Researcher: A loop proline lies in the binding site on our target, the ferrous iron uptake component FeoA from Cyclobacteriaceae.

The target sequence is: MTADQLKISHSAIIEDLIDSPLKVNLMELGFLPGKKITLQFKAPSNGPLAFLIENTLLALRKQEAALLQVKIIS

The starting antibody Fv is: VH: EVQLVQSGAEVKKPGSSVKVSCKASGYTLTDYPMHWVRQAPGQGLEWIGEIDPEDGKTNYNQKFKDRATLTVDKSTSTAYMELSSLRSEDTAVYYCARDEMEGLSTEYDFIWGQGTLVTVSS VL: DIQMTQSPSSVSASVGDRVTITCKASQGEHTWRAWYQQKPGKSPKLLIYAINKLQSGVPSRFSDSGSGTDFTLTISSLQPEDFATYFCQQINEYSMTFGGGTKVEIK

This is the structural model for those sequences.
């Protein structure tokens, strides 16, 4: 599944990043295979999603979060 | 440069309707939700609702859902807010606003239009 | 929907004063929060967004503290350009709610 499908307060492990022009940018922000992410906040409609990763909140748009292949852990 | 330019001030009578326009430039309108917020004189801000410009899906503040209509014209990159059955307490400055998420930003803000004064008086 | 109470509604202060503005929300789980500054005839300007992050170009004398339900904007040393109205905001998955505003004016 992809990170945009995560429910609020649920966590997942990043398994891979889908090839895209944004892949390097996502990796530079710390979205790397093996990292745990938690969806903390979600804006209305197709607004941004705030993920907790290594004690940092980072906001991604839905299309950006969909580039992260994840496995749910809770 | 992203800009939201709204239509000019309006004077309306009670019971009528108003339609405020918000023309977007410097970005692709359908990439971001559009919000509408109002501010009565000397008062705080009040969220009216939002529209996803891609499919036209709306969310309304329950206070306004029976009177407010949000629409988008994709061909002109223009969002509209219509408020019907106007009353004197609807006198306010009406703003359109868009999320300031461009690319992989770690910041989240609204880009605001300049505001449109709607005065409801007899 | 979130219910918001912002206090005080106004404060009279002098340059150099410390000003504190408080917001109480009916819920704070899974919400974003923000503080805005608005000068007469202008649209609101974001000061602090999300988890205690100052927006670019916002002076460090502005700070946010507190919880998801009780949070405070502090201006540590008021400057002439800080006389304005301030609003808190909360956003959840379904809605946005603003506080009633606090007018900071010259004593």
């Amino acid at each position: 599944m992809t990170a945009d499908q995560l429910k609020i307060s649920h966590s997942a492990i990043i398994e891979d990043l889908i090839d895209s022009p944004l892949k390097v940018n996502l990796m530079e922000l710390g979205f790397l295979p093996g990292k745990k992410i938690t969806l903390q906040f979600k804006a209305p409609s197709n607004g941004p999603l705030a993920f907790l990763i290594e004690n940092t909140l980072l906001a991604l748009r839905k299309q950006e979060a969909a580039l992260l292949q994840v496995k749910i852990i809770s | 440069e992203v800009q939201l330019v709204q239509s000019g001030a309006e004077v309306k009578k009670p019971g009528s309707s108003v339609k405020v326009s918000c023309k977007a430039s410097g970005y692709t309108l359908t990439d971001y939700p559009m919000h509408w917020v109002r501010q009565a004189p000397g008062q705080g801000l009040e969220w009216i609702g939002e529209i996803d410009p891609e499919d036209g899906k709306t969310n309304y503040n329950q206070k306004f859902k029976d009177r407010a209509t949000l629409t988008v014209d994709k061909s002109t990159s223009t969002a509209y807010m219509e408020l019907s059955s106007l009353r004197s307490e609807d006198t306010a400055v009406y703003y359109c606003a868009r999320d300031e998420m461009e690319g992989l930003s770690t910041e989240y803000d609204f880009i605001w239009g300049q505001g449109t004064l709607v005065t409801v008086s007899s | 929907d979130i219910q918001m109470t912002q206090s005080p509604s106004s404060v009279s202060a002098s340059v150099g004063d410390r000003v504190t503005i408080t917001c109480k929300a009916s819920q704070g789980e899974h919400t974003w929060r923000a503080w805005y500054q608005q000068k007469p005839g202008k649209s609101p300007k974001l000061l602090i967004y999300a988890i205690n992050k100052l927006q670019s170009g916002v002076p460090s004398r502005f700070s946010d503290s507190g919880s998801g339900t009780d949070f405070t904007l502090t201006i540590s040393s008021l400057q002439p350009e800080d006389f304005a109205t301030y609003f808190c905001q909360q956003i959840n998955e379904y809605s946005m709610t603003f506080g009633g505003g606090t007018k900071v004016e010259i004593k």

How do they meet?

Modeller: All structures and outcomes here are computed, with no binding measured. HC and LC mark the antibody's heavy and light chains, each numbered sequentially; other residues are the target's. That proline, P48, lies against HC M101, HC Y108 and LC W32. CDR-H3 also reaches the strand at L58 to L60 and nearby helices, while the light chain covers F41 and K42.

Researcher: What comes of the first trial, LC T31I/N92S, in CDR-L1 and CDR-L3?

Modeller: Predicted affinity is essentially unchanged, so the starting design stays. Old and new side chains alike only graze the target, at F41 and K42 to P44 respectively, which may explain the tolerance.

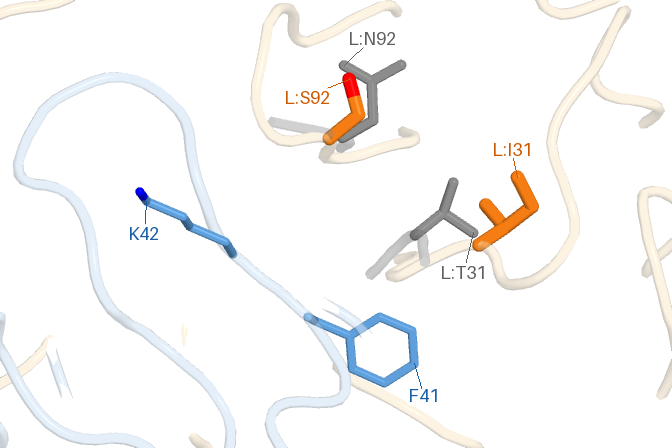
LC T31I/N92S near target F41 and K42, with old side chains gray, new ones orange and target residues blue. Each close-up shows one of several predicted models, with close polar atoms joined by dashes; only those that persist from model to model count as bonds in the text.

Researcher: And HC N59L in CDR-H2, with LC T31V?

Modeller: The pair is computed to be neutral and is not kept. The leucine rests on target P44, which asparagine only brushed, while the valine stays marginal to F41. Elsewhere, hydrogen bonding is gained at R61 and lost at Q40.

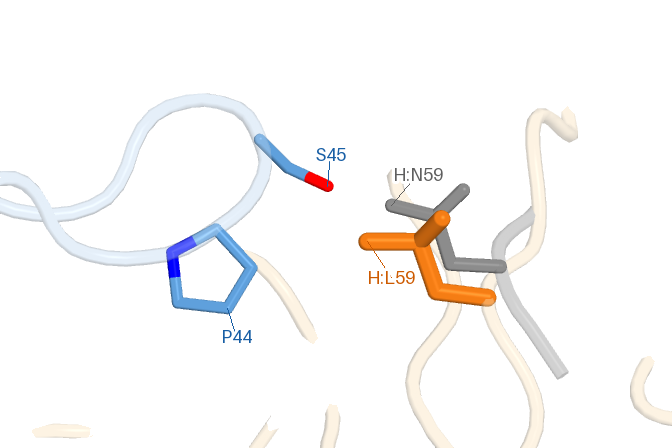
HC N59L beside target P44 and S45.

Researcher: What does HC M101L do in CDR-H3?

Modeller: The modelled interface holds level, and methionine stays. Leucine retains target P48, A59 and R61 but lets go of L60, suggesting that either hydrophobic side chain can serve.

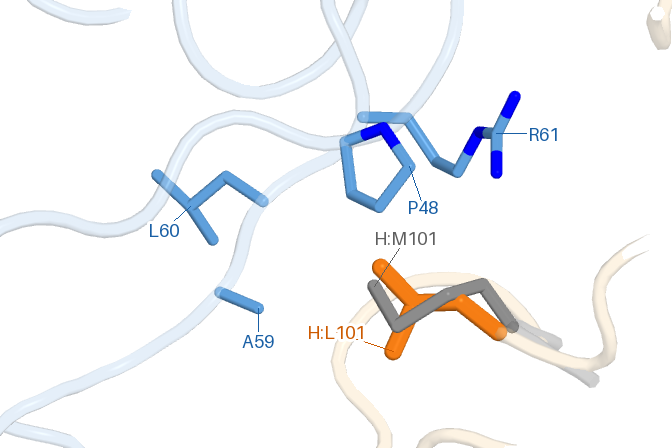
HC M101L with target P48, A59, L60 and R61.

Researcher: How about HC T106Q in CDR-H3, with LC S95G in CDR-L3?

Modeller: This is a predicted gain, and both mutations enter the best design so far. Threonine lay against target L58; the longer glutamine also reaches A59 and hydrogen-bonds to its backbone. An amide suits exposed backbone on a strand, so that is a plausible cause, though neither mutation is tested alone. LC position 95 skims P44 either way, and LC E93 loses its salt bridge to K42.

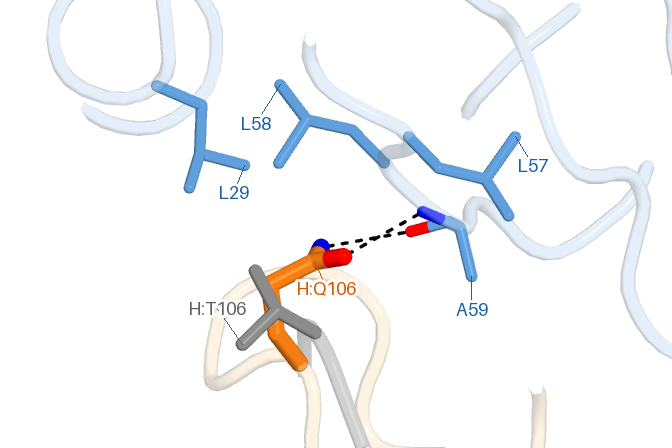
HC T106Q among target L29, L57, L58 and A59.

Researcher: What if HC M101L now comes with LC H30G in CDR-L1?

Modeller: The modelled interface improves, and both are carried forward. The leucine meets target A59, L60 and R61, where methionine met P48, A59 and L60. Glycine gives up the histidine's contact with I8 and its hydrogen bonds to S9 and Q40, but LC E29 takes over at S9 and LC I91 reaches A43. Since leucine alone was neutral earlier, the glycine or the combination may be responsible.

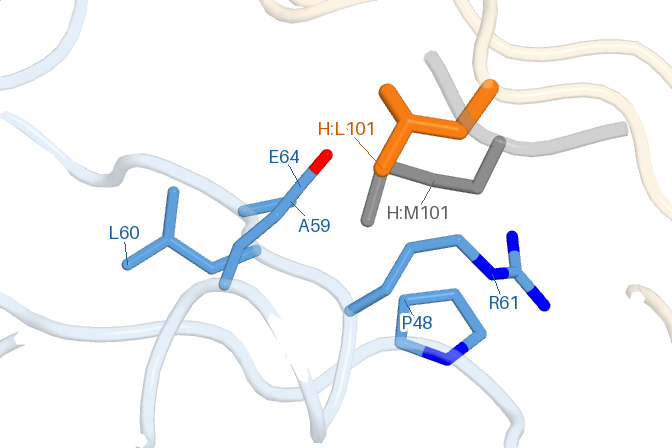
HC M101L amid target P48, A59, L60, R61 and E64.

Researcher: What follows from HC Y108Q in CDR-H3, with LC G95K?

Modeller: A large predicted loss rules the pair out. The tyrosine lay on target P48, and the glycine sat near P44. The variant cannot be placed reliably, so its contacts are unknown. Removing a ring from the proline or crowding the loop with lysine could each be costly.

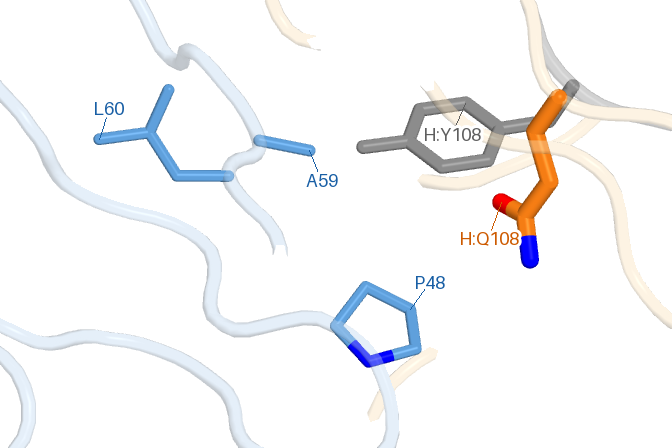
HC Y108Q with target P48, A59 and L60.

Researcher: And LC K53Y, in CDR-L2?

Modeller: It is expected to reduce affinity and is dropped. Lysine had no stable partner, and tyrosine merely brushes target T56 and L57. Meanwhile HC L101 loses L60, so the cost may be indirect.

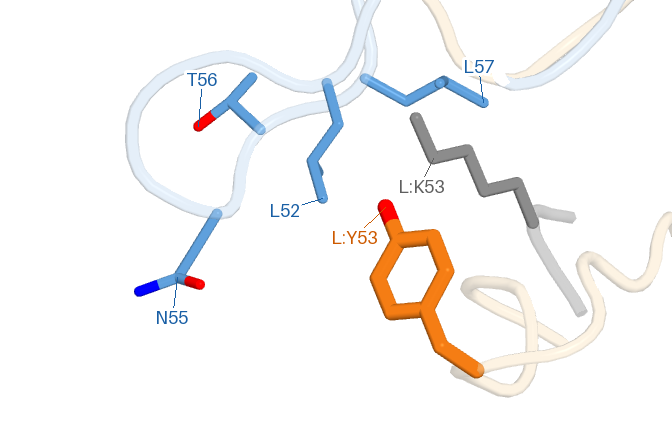
LC K53Y near target L52, N55, T56 and L57, with the old binder superimposed on the new pose.

Researcher: How does HC P33N in CDR-H1 fare with LC E29V in CDR-L1?

Modeller: The pair is computed to be unfavorable and is set aside. Proline sat against target S45 and N46, whereas asparagine hardly meets that loop. Valine cannot make the glutamate's hydrogen bond to S9. Either loss could matter.

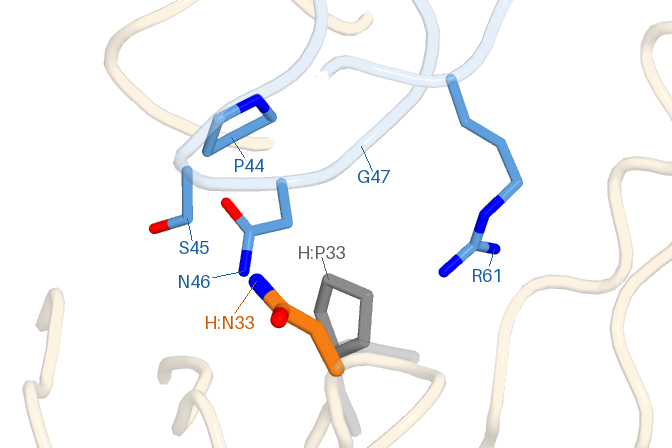
HC P33N beside target P44 to G47 and R61.

Researcher: What about HC D99E, in CDR-H3?

Modeller: The modelled interface deteriorates, so aspartate stays. Both acids contact target P48, but only aspartate forms the salt bridge with R61. The charge is the same, so the extra methylene probably carries the carboxylate out of position.

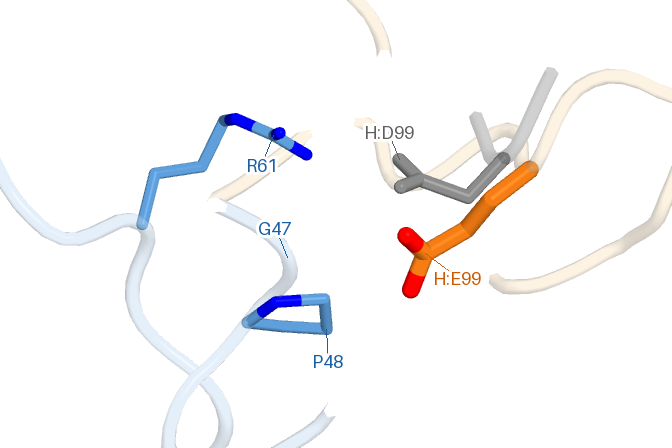
HC D99E with target G47, P48 and R61.

Researcher: And HC G103H/Y108L, in the same loop?

Modeller: That is a predicted loss, and neither is kept. Glycine grazed target E64, and histidine finds no lasting contact. Leucine still covers P48, but HC Q106 loses its hydrogen bond to A59. The tyrosine may help support that arrangement, although the histidine could also be the cause.

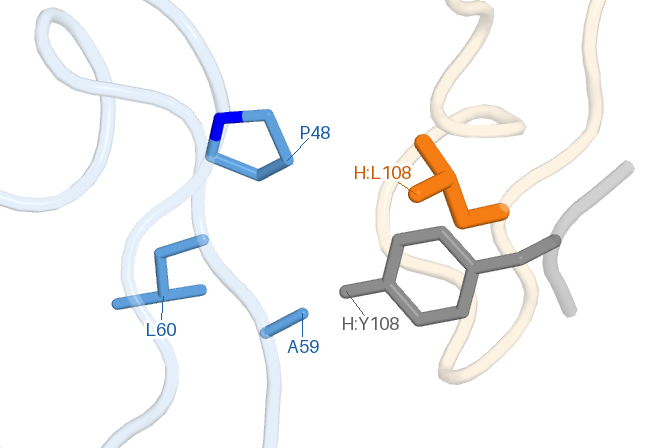
HC Y108L near target P48, A59 and L60.

Researcher: What does HC G103L do?

Modeller: It is expected to enhance affinity greatly, and gives the best design so far. Where glycine scarcely reached target E64, leucine nestles against both L29 and E64 on the helices. LC W32 also gains P48, and LC I51 gains F41. This single mutation probably works by covering nonpolar surface, which the more polar histidine did not engage in its paired trial.

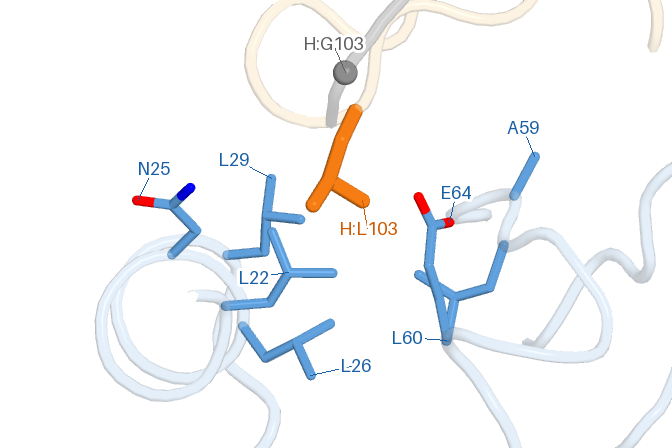
HC G103L among target L22, N25, L26, L29 and E64.

Researcher: How about HC S105T in CDR-H3, with LC I51A in CDR-L2?

Modeller: No real change is predicted, and the pair is not adopted. Neither serine nor threonine holds the target. Alanine gives up the isoleucine's contacts with F41 and L57, but LC I91 shifts from P44 to F41, perhaps compensating.

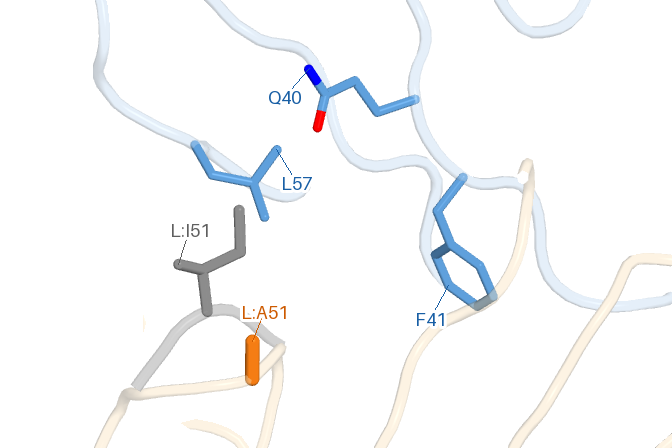
LC I51A beside target Q40, F41 and L57.

Researcher: And HC L104Y, in CDR-H3?

Modeller: The mutation is computed to be unfavorable, so leucine remains. It rested on target N25, while tyrosine only skims E28 and L29. Light chain contacts with L57 and P44 also go, suggesting that the bulky ring fits poorly beside the helix and shifts the binder.

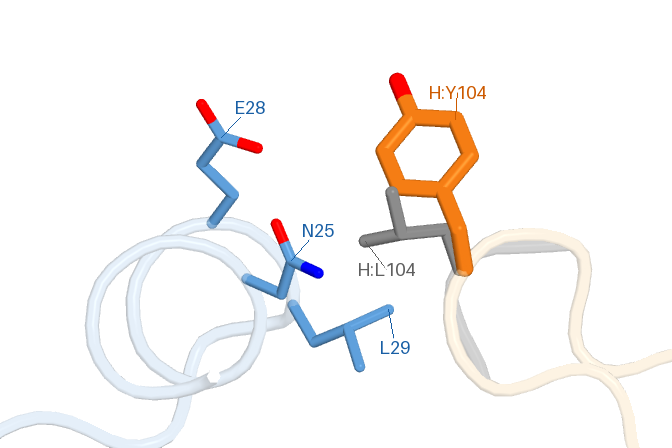
HC L104Y with target N25, E28 and L29.

Researcher: What happens with HC E54K in CDR-H2 and LC N52G in CDR-L2?

Modeller: Expected affinity stays about where it was, and neither is retained. Both positions lack a consistent target contact before and after, which probably explains why even a charge reversal passes unnoticed.

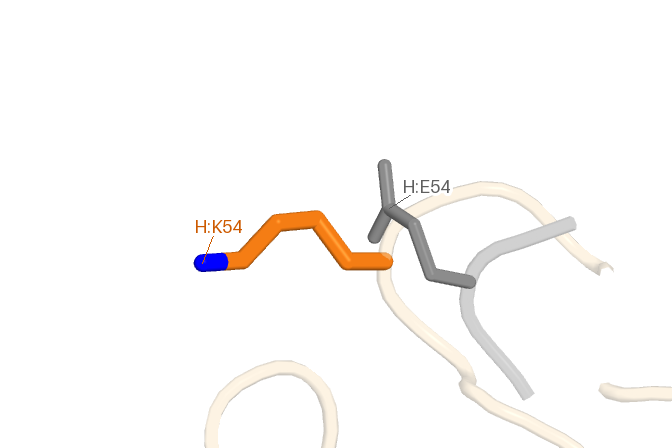
HC E54K, with no target residue near enough to draw.

Researcher: And LC R33E, in CDR-L1?

Modeller: It is computed to be neutral and is left out. Neither side chain engages the target. LC I51 loses F41 and L57 while LC I91 moves from P44 to F41, again suggesting that this patch accepts alternative packing.

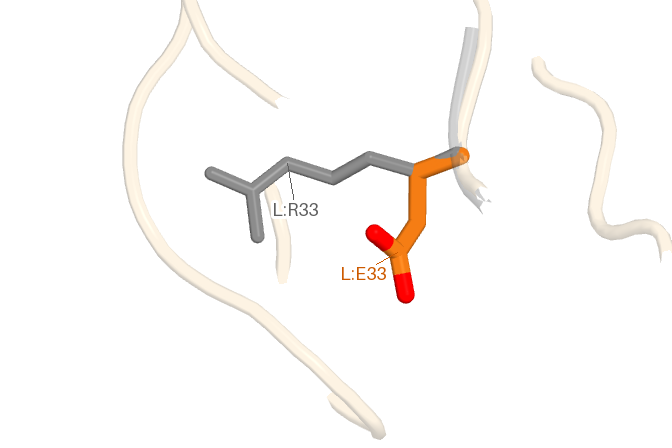
LC R33E, with no target residue in drawing range.

Researcher: What is the effect of HC Q106Y/Y108H?

Modeller: The modelled interface deteriorates sharply, and the pair is discarded. The new tyrosine keeps target L58 but loses A59 and its backbone hydrogen bond, while histidine still meets P48. The salt bridge from HC D99 to R61 also goes, as do the contacts of HC L103 with E64 and LC I51 with L57. The disturbance seems to spread, and cannot be assigned to one mutation.

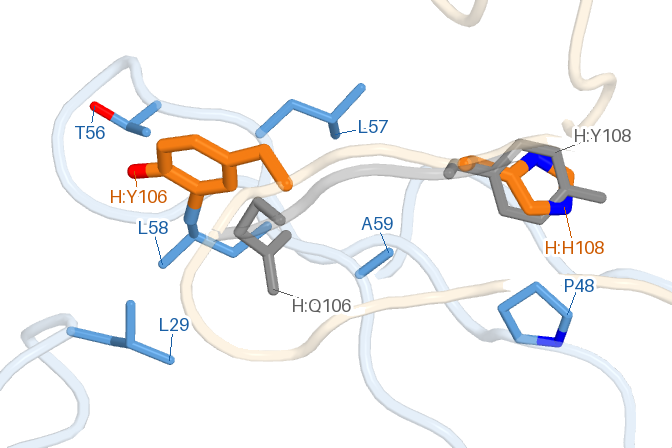
HC Q106Y/Y108H with target L29, P48 and T56 to A59.

Researcher: And HC D99E/L101M?

Modeller: The predicted loss is large, so neither is kept. Glutamate again loses the salt bridge to target R61 and now only grazes P48. Methionine keeps A59 and L60 but trades P48 for R61. Glutamate alone was already unfavorable, and both side chains easing off the proline may deepen the cost.

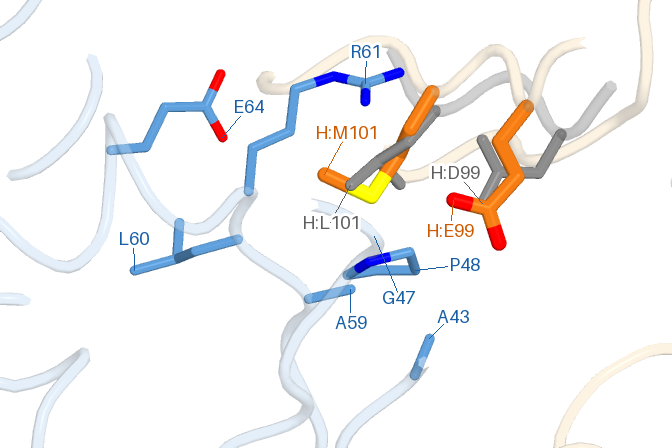
HC D99E/L101M near target P48, A59, L60 and R61.

Researcher: Which design is best overall?

Modeller: The one carrying HC M101L/G103L/T106Q and LC H30G/S95G. It is a large predicted gain over the start, with moderate confidence in the modelled interface.

Its sequence is: VH: EVQLVQSGAEVKKPGSSVKVSCKASGYTLTDYPMHWVRQAPGQGLEWIGEIDPEDGKTNYNQKFKDRATLTVDKSTSTAYMELSSLRSEDTAVYYCARDELELLSQEYDFIWGQGTLVTVSS VL: DIQMTQSPSSVSASVGDRVTITCKASQGEGTWRAWYQQKPGKSPKLLIYAINKLQSGVPSRFSDSGSGTDFTLTISSLQPEDFATYFCQQINEYGMTFGGGTKVEIK

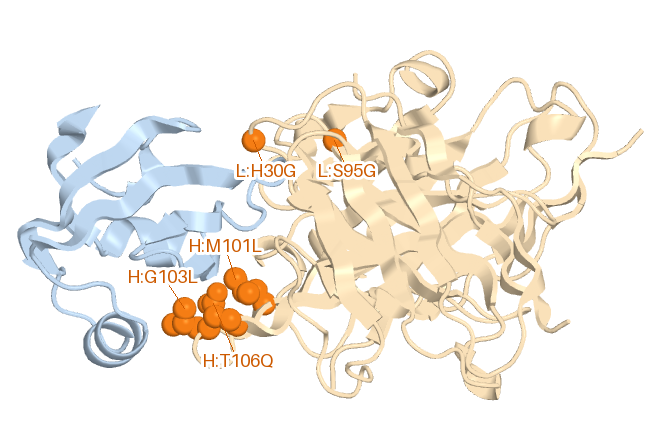
The final complex, with the target pale blue, the binder pale orange and side chains that differ from the start as orange spheres.

Researcher: So what does this target want from a binder?

Modeller: The predictions favor an interface carried by CDR-H3. The clearest preferences are leucine at HC 103 against target L29 and E64, aspartate at HC 99 paired with R61, and leucine over tyrosine at HC 104 beside N25. Paired mutations suggest, less firmly, glutamine at HC 106 for the A59 backbone, tyrosine at HC 108 on P48, and proline at HC 33 against N46. HC 101 accepts leucine or methionine along the strand, and glycine suits LC 30 and LC 95 in the combinations tried.

Light chain packing around F41 appears adaptable, and charge reversals away from the target offer little. The predictions argue against lengthening the acid at HC 99, putting tyrosine at HC 104 or LC 53, and combinations that replace HC Y108 or break the hydrogen bond to A59.